Tuning a nanobody against a Brevundimonas aspartic protease

The target was a TIGR02281 family clan AA aspartic protease from Brevundimonas, possibly just one domain of it.

Target sequence: MSGSVSGSAVLAAAVGTSLLAAWGFGALSDKSAQAAAQPVPVVRNSEAATPIQRGPDGHYWARARIGDQPIALLVDTGAAAVVLRPADARVLGLNPETLDYSQSIRTASGMAQAASITLSHVTVAGVEVRDVAALVVQADLPHSLLGMSFLGRLSGFEATPEGLVLKP

Starting nanobody (VHH): QVKLQESGGGLVQPGGSLRLSCASSVPLSRIFVMGWYRQAPGKQRELVAGIYIFGSTNYADSVKGRFTISRDDAKNTVFLQMNSLTTEDTAVYYCNAELLEDIDGGDYWGQGTQVTVSS

Computed backbone of the complex, before any changes:
Amino acid sequence: MSGSVSGSAVLAAAVGTSLLAAWGFGALSDKSAQAAAQPVPVVRNSEAATPIQRGPDGHYWARARIGDQPIALLVDTGAAAVVLRPADARVLGLNPETLDYSQSIRTASGMAQAASITLSHVTVAGVEVRDVAALVVQADLPHSLLGMSFLGRLSGFEATPEGLVLKP
Amino acid sequence: QVKLQESGGGLVQPGGSLRLSCASSVPLSRIFVMGWYRQAPGKQRELVAGIYIFGSTNYADSVKGRFTISRDDAKNTVFLQMNSLTTEDTAVYYCNAELLEDIDGGDYWGQGTQVTVSS
Repeated sequence: MSGSVSGSAVLAAAVGTSLLAAWGFGALSDKSAQAAAQPVPVVRNSEAATPIQRGPDGHYWARARIGDQPIALLVDTGAAAVVLRPADARVLGLNPETLDYSQSIRTASGMAQAASITLSHVTVAGVEVRDVAALVVQADLPHSLLGMSFLGRLSGFEATPEGLVLKP
Repeated sequence: QVKLQESGGGLVQPGGSLRLSCASSVPLSRIFVMGWYRQAPGKQRELVAGIYIFGSTNYADSVKGRFTISRDDAKNTVFLQMNSLTTEDTAVYYCNAELLEDIDGGDYWGQGTQVTVSS
């Protein structure tokens, strides 16, 4: 298996799979060396393309701003669209009970009905995409997904030691 | 704007237990990740345990099997159950939280609570 975990980006030529690195020190571990008195950083670099940190479970959990609302999403290249659970749709101001659930989709818990919507603005890691296709599922999902209707609009994305870097 | 208040520290004998609490002024549904850090005299602050919004957890190797992080959304509180304590666990323990909307890396710290393990 190409799970070799050491080396530079050149060695990541091994590598299309260094993404499996078991370095479970995502956002939490970044704080372990900081002094308690560390000041709030100057915001300029924080506003830009901060990599999406890999969580301790090995997944990339993105914080998206959708409209003016923050939503946590699992990065999932296997999903064709952004997929919203009903609780997240409510945060966005939708009423899930009144949407048009005319599509059937397969979820981890079986077949579910879904309503197609368009999200006018989605920002992840400093990258904004407009008019993002999304599905609101009529199912009890544990989390929403950041799928290819967002990710496929990018020029690319790359797993690095600093996290998942989105390329607009 | 977010206030975190730790409690539950104190003096305990080796082999004993303590439970630390971190009460949040905002609902835990707004917190993306919450963690416990500790700093012993003369040492760098280190991660002890963390819990993400969807329930996944992480532990420093030195505490795995002895410490358990958990959350109670109704009380807006995260807990650290510390068992089988040794003198090497003596430190100030800090709660830290990153909000869901703070995508630029902003975070919030509590004031800390002292844990002293001594015979």

The site spanned a strand surface (Trp61, Ala62, Arg63, Arg65 and Pro70 to Ala72), loop residues including Phe25, Leu28, Pro56, Asp57 and His143, and the helical Lys31. Both chains are numbered sequentially, without an antibody scheme. Every structure here, and every gain, loss or tie, is a computational estimate rather than a measurement.

At the start, the nanobody's Phe32 in CDR1 and Phe54 in CDR2 lay against target Trp61. In CDR3, Leu100 rested on Arg63 and Pro70 to Ala72, the Leu99 backbone hydrogen-bonded to Arg63, and Glu98, Asp107 and Asn96 gathered around Lys31. Each mutant was made from, and compared with, the best design so far, the incumbent.

Given F32R and S56L, the model expected greatly diminished binding. Phe32 had covered target Trp61, Arg63 and Ala72, while Ser56 in CDR2 only grazed Pro56 and Asp57. The mutant could not be placed reliably. Putting an arginine beside Arg63 plausibly traded ring packing for repulsion, though the leucine may also have contributed.

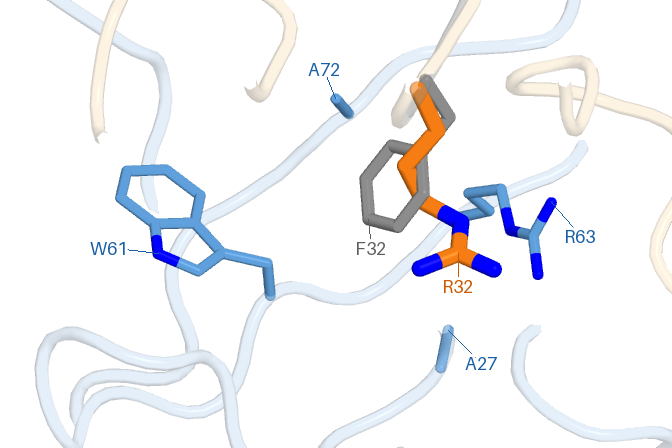
F32R overlaid on the earlier pose near target Trp61, Arg63 and Ala72, with the old side chain gray, the new one orange and target residues blue. Here and below, any dashes link polar atoms that lie close in one sampled model; a bond that most other predictions lack is treated as absent in the text.

The next change was E98Q, and its predicted effect was a looser hold. Glu98 had formed salt bridges to both Lys31 and Arg63 of the target, and with glutamine no dependable pose emerged. Since glutamine is nearly the same size, the missing negative charge was the likely cause.

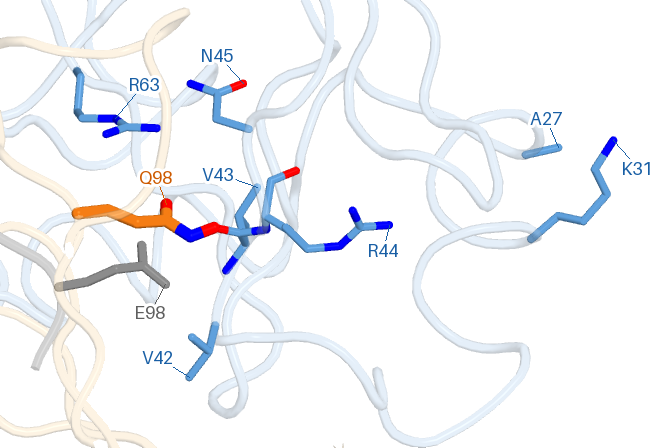
E98Q, with target Lys31 and Arg63.

As a result of Y52F and L99I, predicted affinity decreased. In a shifted pose, the CDR2 ring at 52 touched target Leu28 and Gly55 as well as Pro56, and Ile99 kept the backbone hydrogen bond to Arg63. These contacts did not explain the loss.

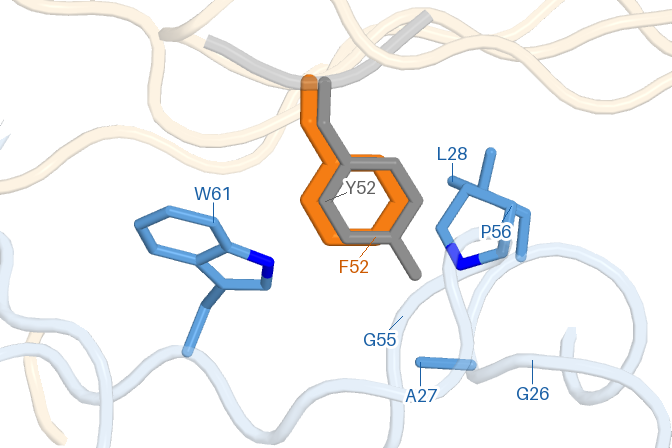
Y52F, with target Leu28, Gly55 and Pro56.

The F32W mutant's modelled grip was tighter than before. Tryptophan met the same target residues, Trp61, Arg63 and Ala72, and its broader ring probably covered them better, since an indole suits both aromatic neighbours and the flat face of an arginine. As the pose adjusted, the nanobody's Ser56 settled on Pro56, while Phe54 left Ala72 and His143 and Asn58 lost a hydrogen bond to the target backbone. This became the incumbent.

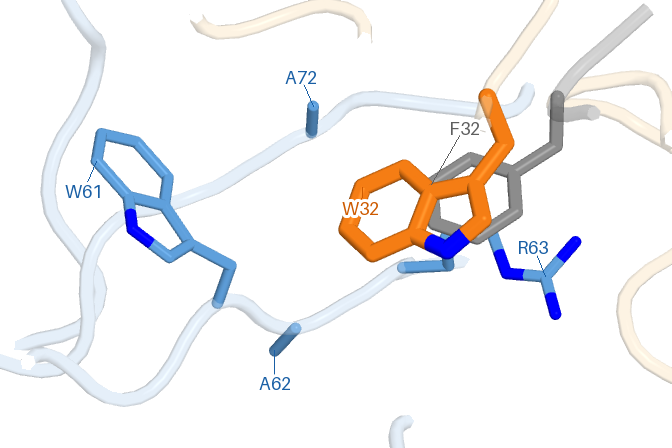
F32W, with target Trp61, Ala62, Arg63 and Ala72.

N58S with D104F amounted to a predicted setback. Ser58 in CDR2 rested on target Pro56, which asparagine had only brushed, and Phe104 in CDR3 reached Ala48 and Ala49, where aspartate had had no regular partner. The nanobody moved, adding hydrogen bonds from Trp32 to Gln53 and from the Ile103 backbone to Thr50. Why these additions came with a worse result was unclear.

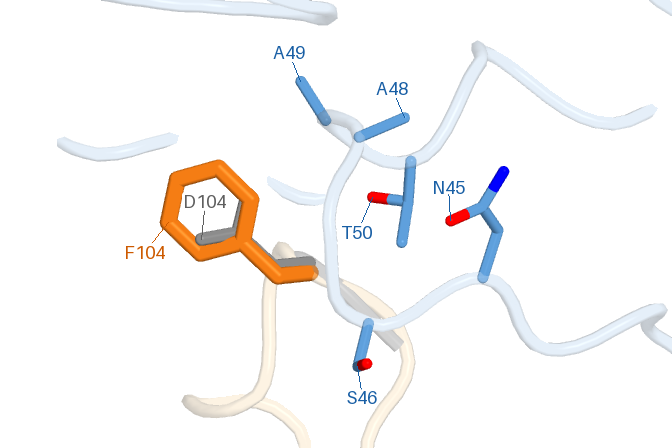
D104F, with target Ala48, Ala49 and Thr50 and the old binder overlaid on the new pose.

With F54Y and E101D, the model expected improved binding. Tyr54 kept an aromatic ring on target Trp61. In CDR3, Asp101 stayed on Pro70 and formed a salt bridge with Arg65, where glutamate had offered a backbone hydrogen bond. The pose shifted, taking Trp32 off Ala72 and costing the nanobody's Asp102 and Ile103 contacts with Arg63. The new charge pair was an attractive explanation, but neither change was tested alone. Both were carried forward.

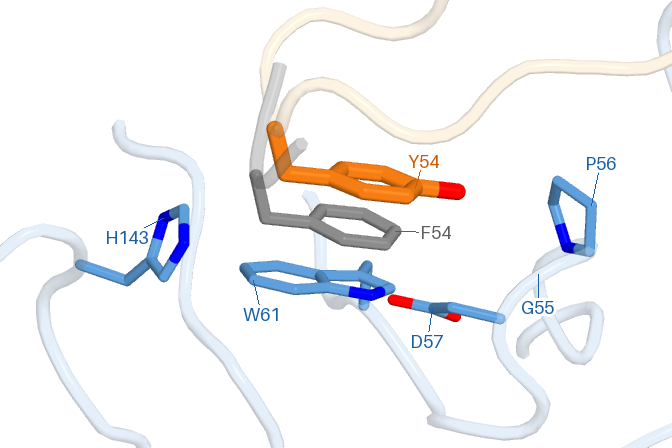
F54Y, with target Pro56, Asp57, Trp61 and His143.

For the change Y54E, the computed effect was a far looser hold. Glutamate still touched target Trp61 but brought its negative charge close to Asp57. In the altered pose, the nanobody's Ser56 lost its hydrogen bond to Asp57, although framework Tyr37 gained Leu28. Repulsion and the missing ring probably both mattered.

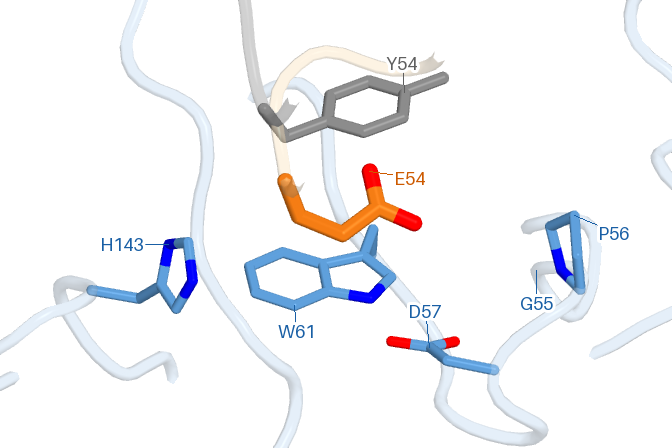
Y54E, with target Asp57 and Trp61.

Following Y54Q and S56Y, predicted affinity fell sharply. Tyr54 had lain on target Trp61, and Ser56 had nestled against Pro56 and hydrogen-bonded to Asp57. No credible pose was found for the mutant. Glutamine carries no charge, so the lost ring, crowding at 56, or both were the likelier causes.

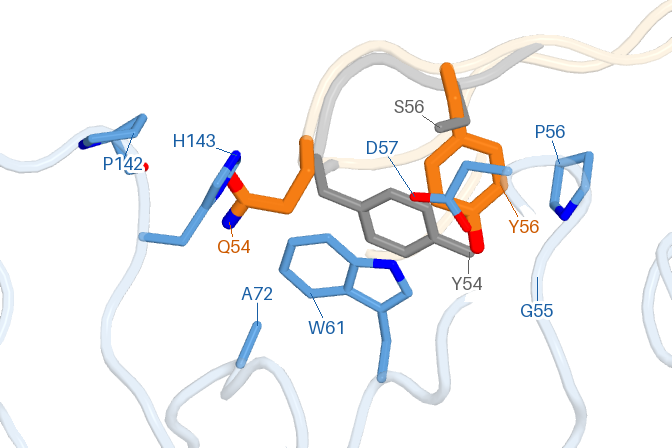
S56Y and Y54Q overlaid on the earlier pose, with target Pro56, Asp57 and Trp61.

The T57G and Y59N mutant's predicted grip was much looser than before. Neither CDR2 position made much contact: Gly57 lost threonine's faint touch on target Pro56, and Asn59 just reached Phe25. Yet the pose moved, separating the nanobody's Ser56 from Pro56 and Asp57 and breaking Asp101's salt bridge to Arg65. New packing by Trp32, Leu47 and Tyr54 did not compensate. The changes may have unsettled the loop itself, as glycine can.

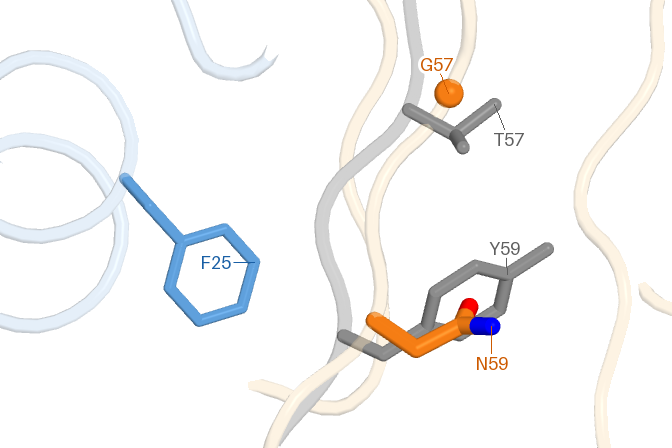
Y59N and T57G, with target Phe25.

Y54W with D102V came out as a predicted improvement. Trp54 stayed on target Trp61 while also packing against Asp57 and hydrogen-bonding to it, as an indole NH can. Val102 in CDR3 settled onto Arg63, which aspartate had hardly reached, presumably using the arginine's aliphatic stem. With the accompanying shift, Trp32 gained Ala62 and Ser56 gave up its bond to Asp57. Either change could have supplied the benefit, and the pair became the incumbent.

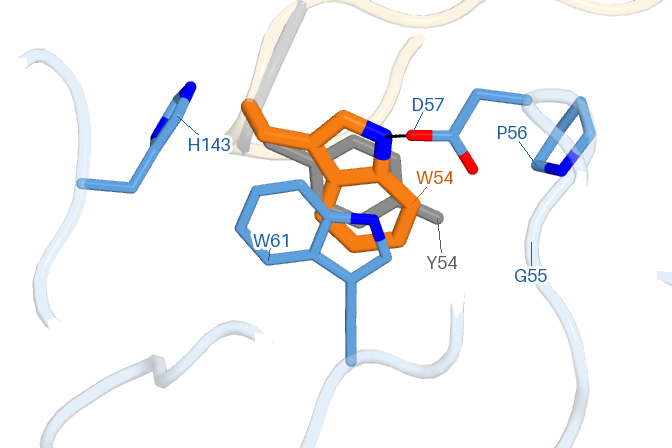
Y54W, with target Asp57 and Trp61 and the old binder overlaid on the new pose.

Given D107E, the model expected essentially unaltered binding. Asp107 in CDR3 had packed against target Lys31 and formed a salt bridge with it, whereas the longer glutamate found no consistent partner. That bridge appeared dispensable, perhaps because Glu98 also served Lys31. The incumbent stayed.

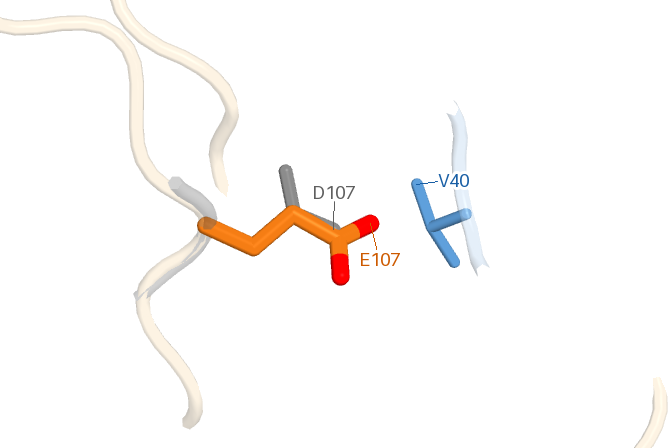
D107E, with target Val40 and the old binder overlaid on the new pose.

The change G105K left the predicted hold neither tighter nor looser. Gly105 in CDR3 had made no lasting contact, and lysine only skimmed target Thr50 in a shifted pose. The position seemed too peripheral for the added charge to matter, and the change was not kept.

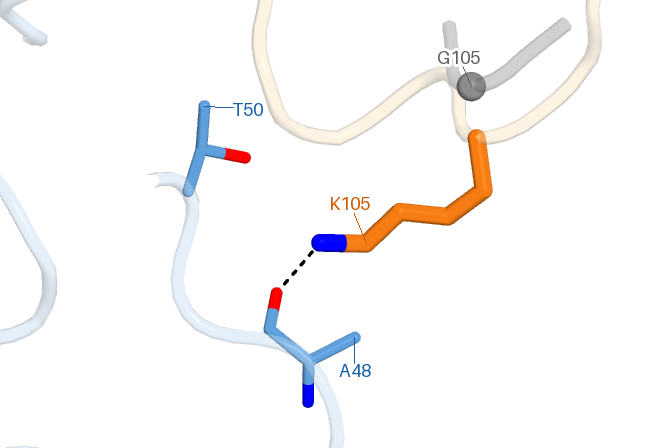
G105K, with target Ala48 and Thr50.

After Y59V and N96L, computed affinity held about level, leaving the incumbent in place. Position 59 stayed clear of the target, and Leu96 packed on Lys31 in place of asparagine's hydrogen bond, with some movement of the pose. Lysine has a long hydrocarbon stem beneath its charged tip, so the exchange may have been roughly even.

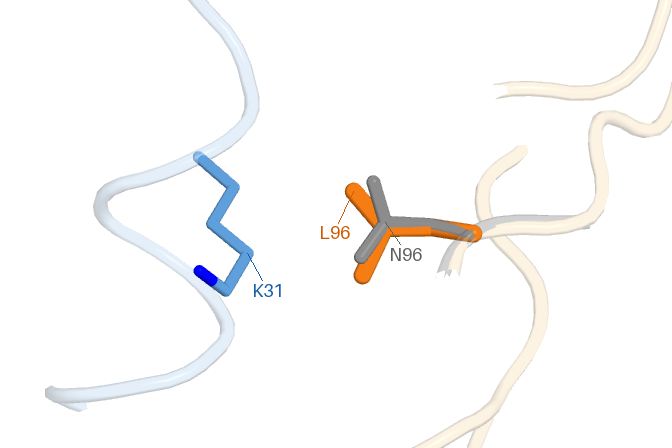
N96L, with target Lys31 and the old binder overlaid on the new pose.

The W54P and N58Q mutant's modelled grip was far looser than before. Proline still touched target Trp61 but lost both the packing and the hydrogen bond with Asp57, and Gln58 left Pro56 for Phe25. As the nanobody shifted, Trp32 lost Ala62, while the Leu100 backbone gained a bond to Arg63. Proline removed the aromatic surface and may have distorted CDR2, though its share could not be separated from the glutamine's.

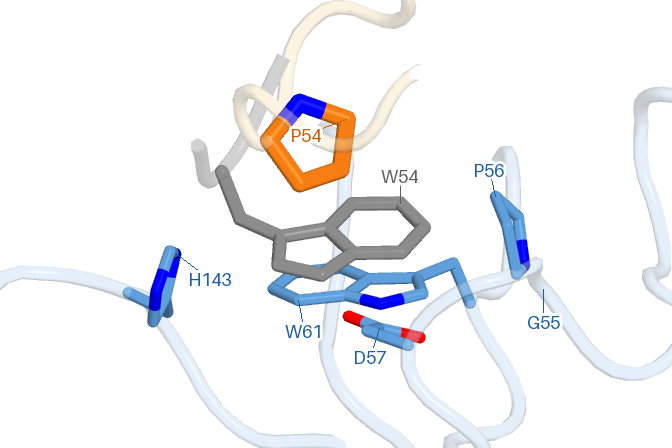
W54P, with target Asp57 and Trp61.

T57V was, by prediction, a neutral change and was not adopted. The pose shifted, but valine grazed target Pro56 just as threonine had, suggesting that the hydroxyl contributed little.

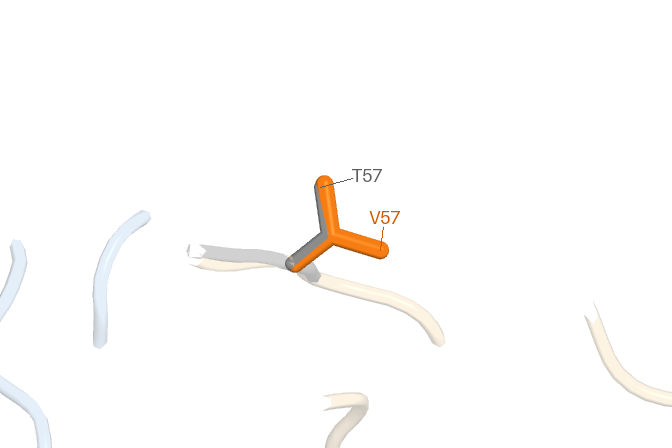
T57V, with the old binder overlaid on the new pose and no target residue near enough to draw.

With T57E, the model expected about the same binding as the incumbent's. Glutamate likewise made only marginal contact with target Pro56. An acid was tolerated here, unlike at 54, probably because it sat at the edge of the interface.

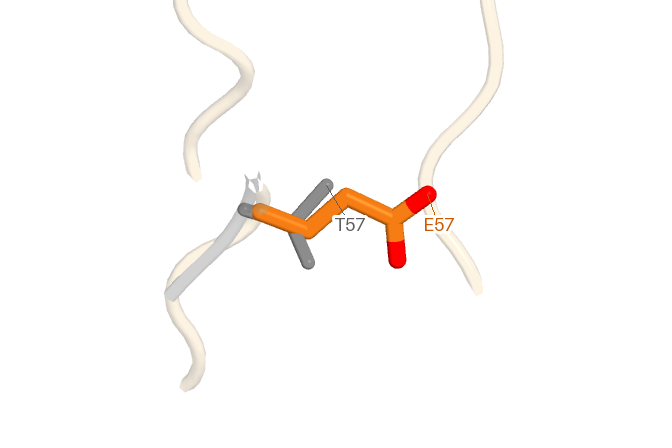
T57E, with no target residue near enough to draw.

For the change T57M, the predicted hold was about as tight as before, and threonine was retained. Even the long, flexible methionine did no more than brush target Pro56, so its extra hydrophobic surface apparently had little to bury against.

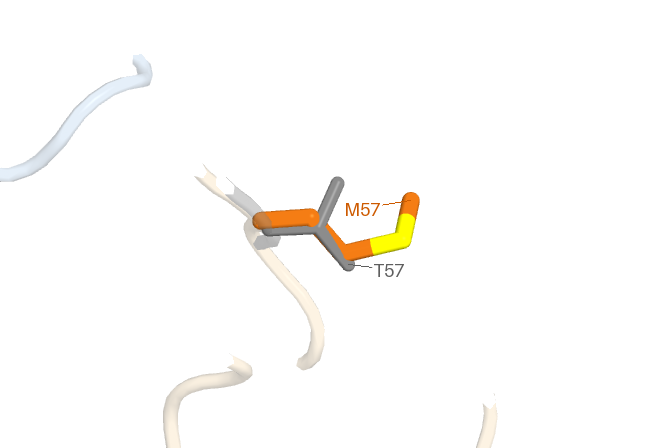
T57M, with no target residue near enough to draw.

As a result of W54L and E98Y, predicted affinity decreased. The nanobody took up a different pose. Leu54 lost Asp57 and lay among target His59, Trp61, Leu74 and His143. Tyr98 gave up the salt bridges to Lys31 and Arg63, instead hydrogen-bonding to the backbone of target Ser104 and packing on Ile105 and Arg106. Two likely anchors had gone at once, so neither could be blamed alone.

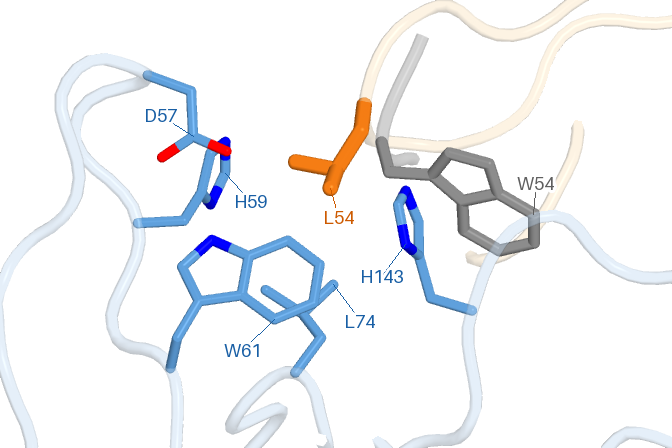
W54L, with target His59, Trp61, Leu74 and His143 and the old binder overlaid on the new pose.

The best design overall was therefore the incumbent established by Y54W and D102V. It differed from the start by F32W, F54W, E101D and D102V, had a confidently modelled interface, and was predicted to bind far better.

Final sequence: QVKLQESGGGLVQPGGSLRLSCASSVPLSRIWVMGWYRQAPGKQRELVAGIYIWGSTNYADSVKGRFTISRDDAKNTVFLQMNSLTTEDTAVYYCNAELLDVIDGGDYWGQGTQVTVSS

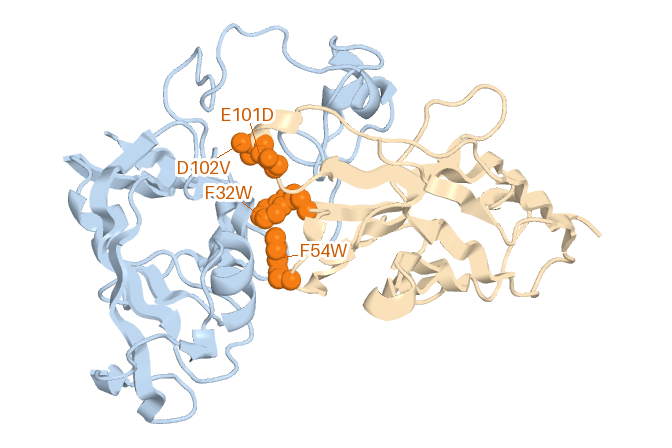
The final complex, with the target pale blue, the nanobody pale orange and side chains that differ from the start as orange spheres.

Taken together, the predictions favored large aromatic side chains on either of the nanobody positions that met target Trp61. Tryptophan at 32, which also covered Ala62 and Arg63, was the only gain traced to a single change. At 54, tryptophan could also bond to Asp57, and every mutant lacking an aromatic ring there fared worse, though most carried a second change. They also favored acids facing the target's basic residues: Glu98 between Lys31 and Arg63, and probably Asp101 at Arg65. Beside these, the best design kept hydrophobic Leu100 on Arg63 and Pro70 to Ala72, Val102 on Arg63, and Tyr52, a small Ser56 and Asn58 around Pro56.

The predictions argued most directly against an acid at 54 or losing the charge at 98. From paired changes, they also cautioned against arginine at 32, bulk at 56, proline at 54 and combining Gly57 with Asn59. The other replacements at 57, and those tried at 96, 105 and 107, were tolerated without gain. Extra peripheral contacts did not reliably help, and the modelled interface appeared to depend chiefly on aromatic packing around target Trp61 and well-placed acids beside it.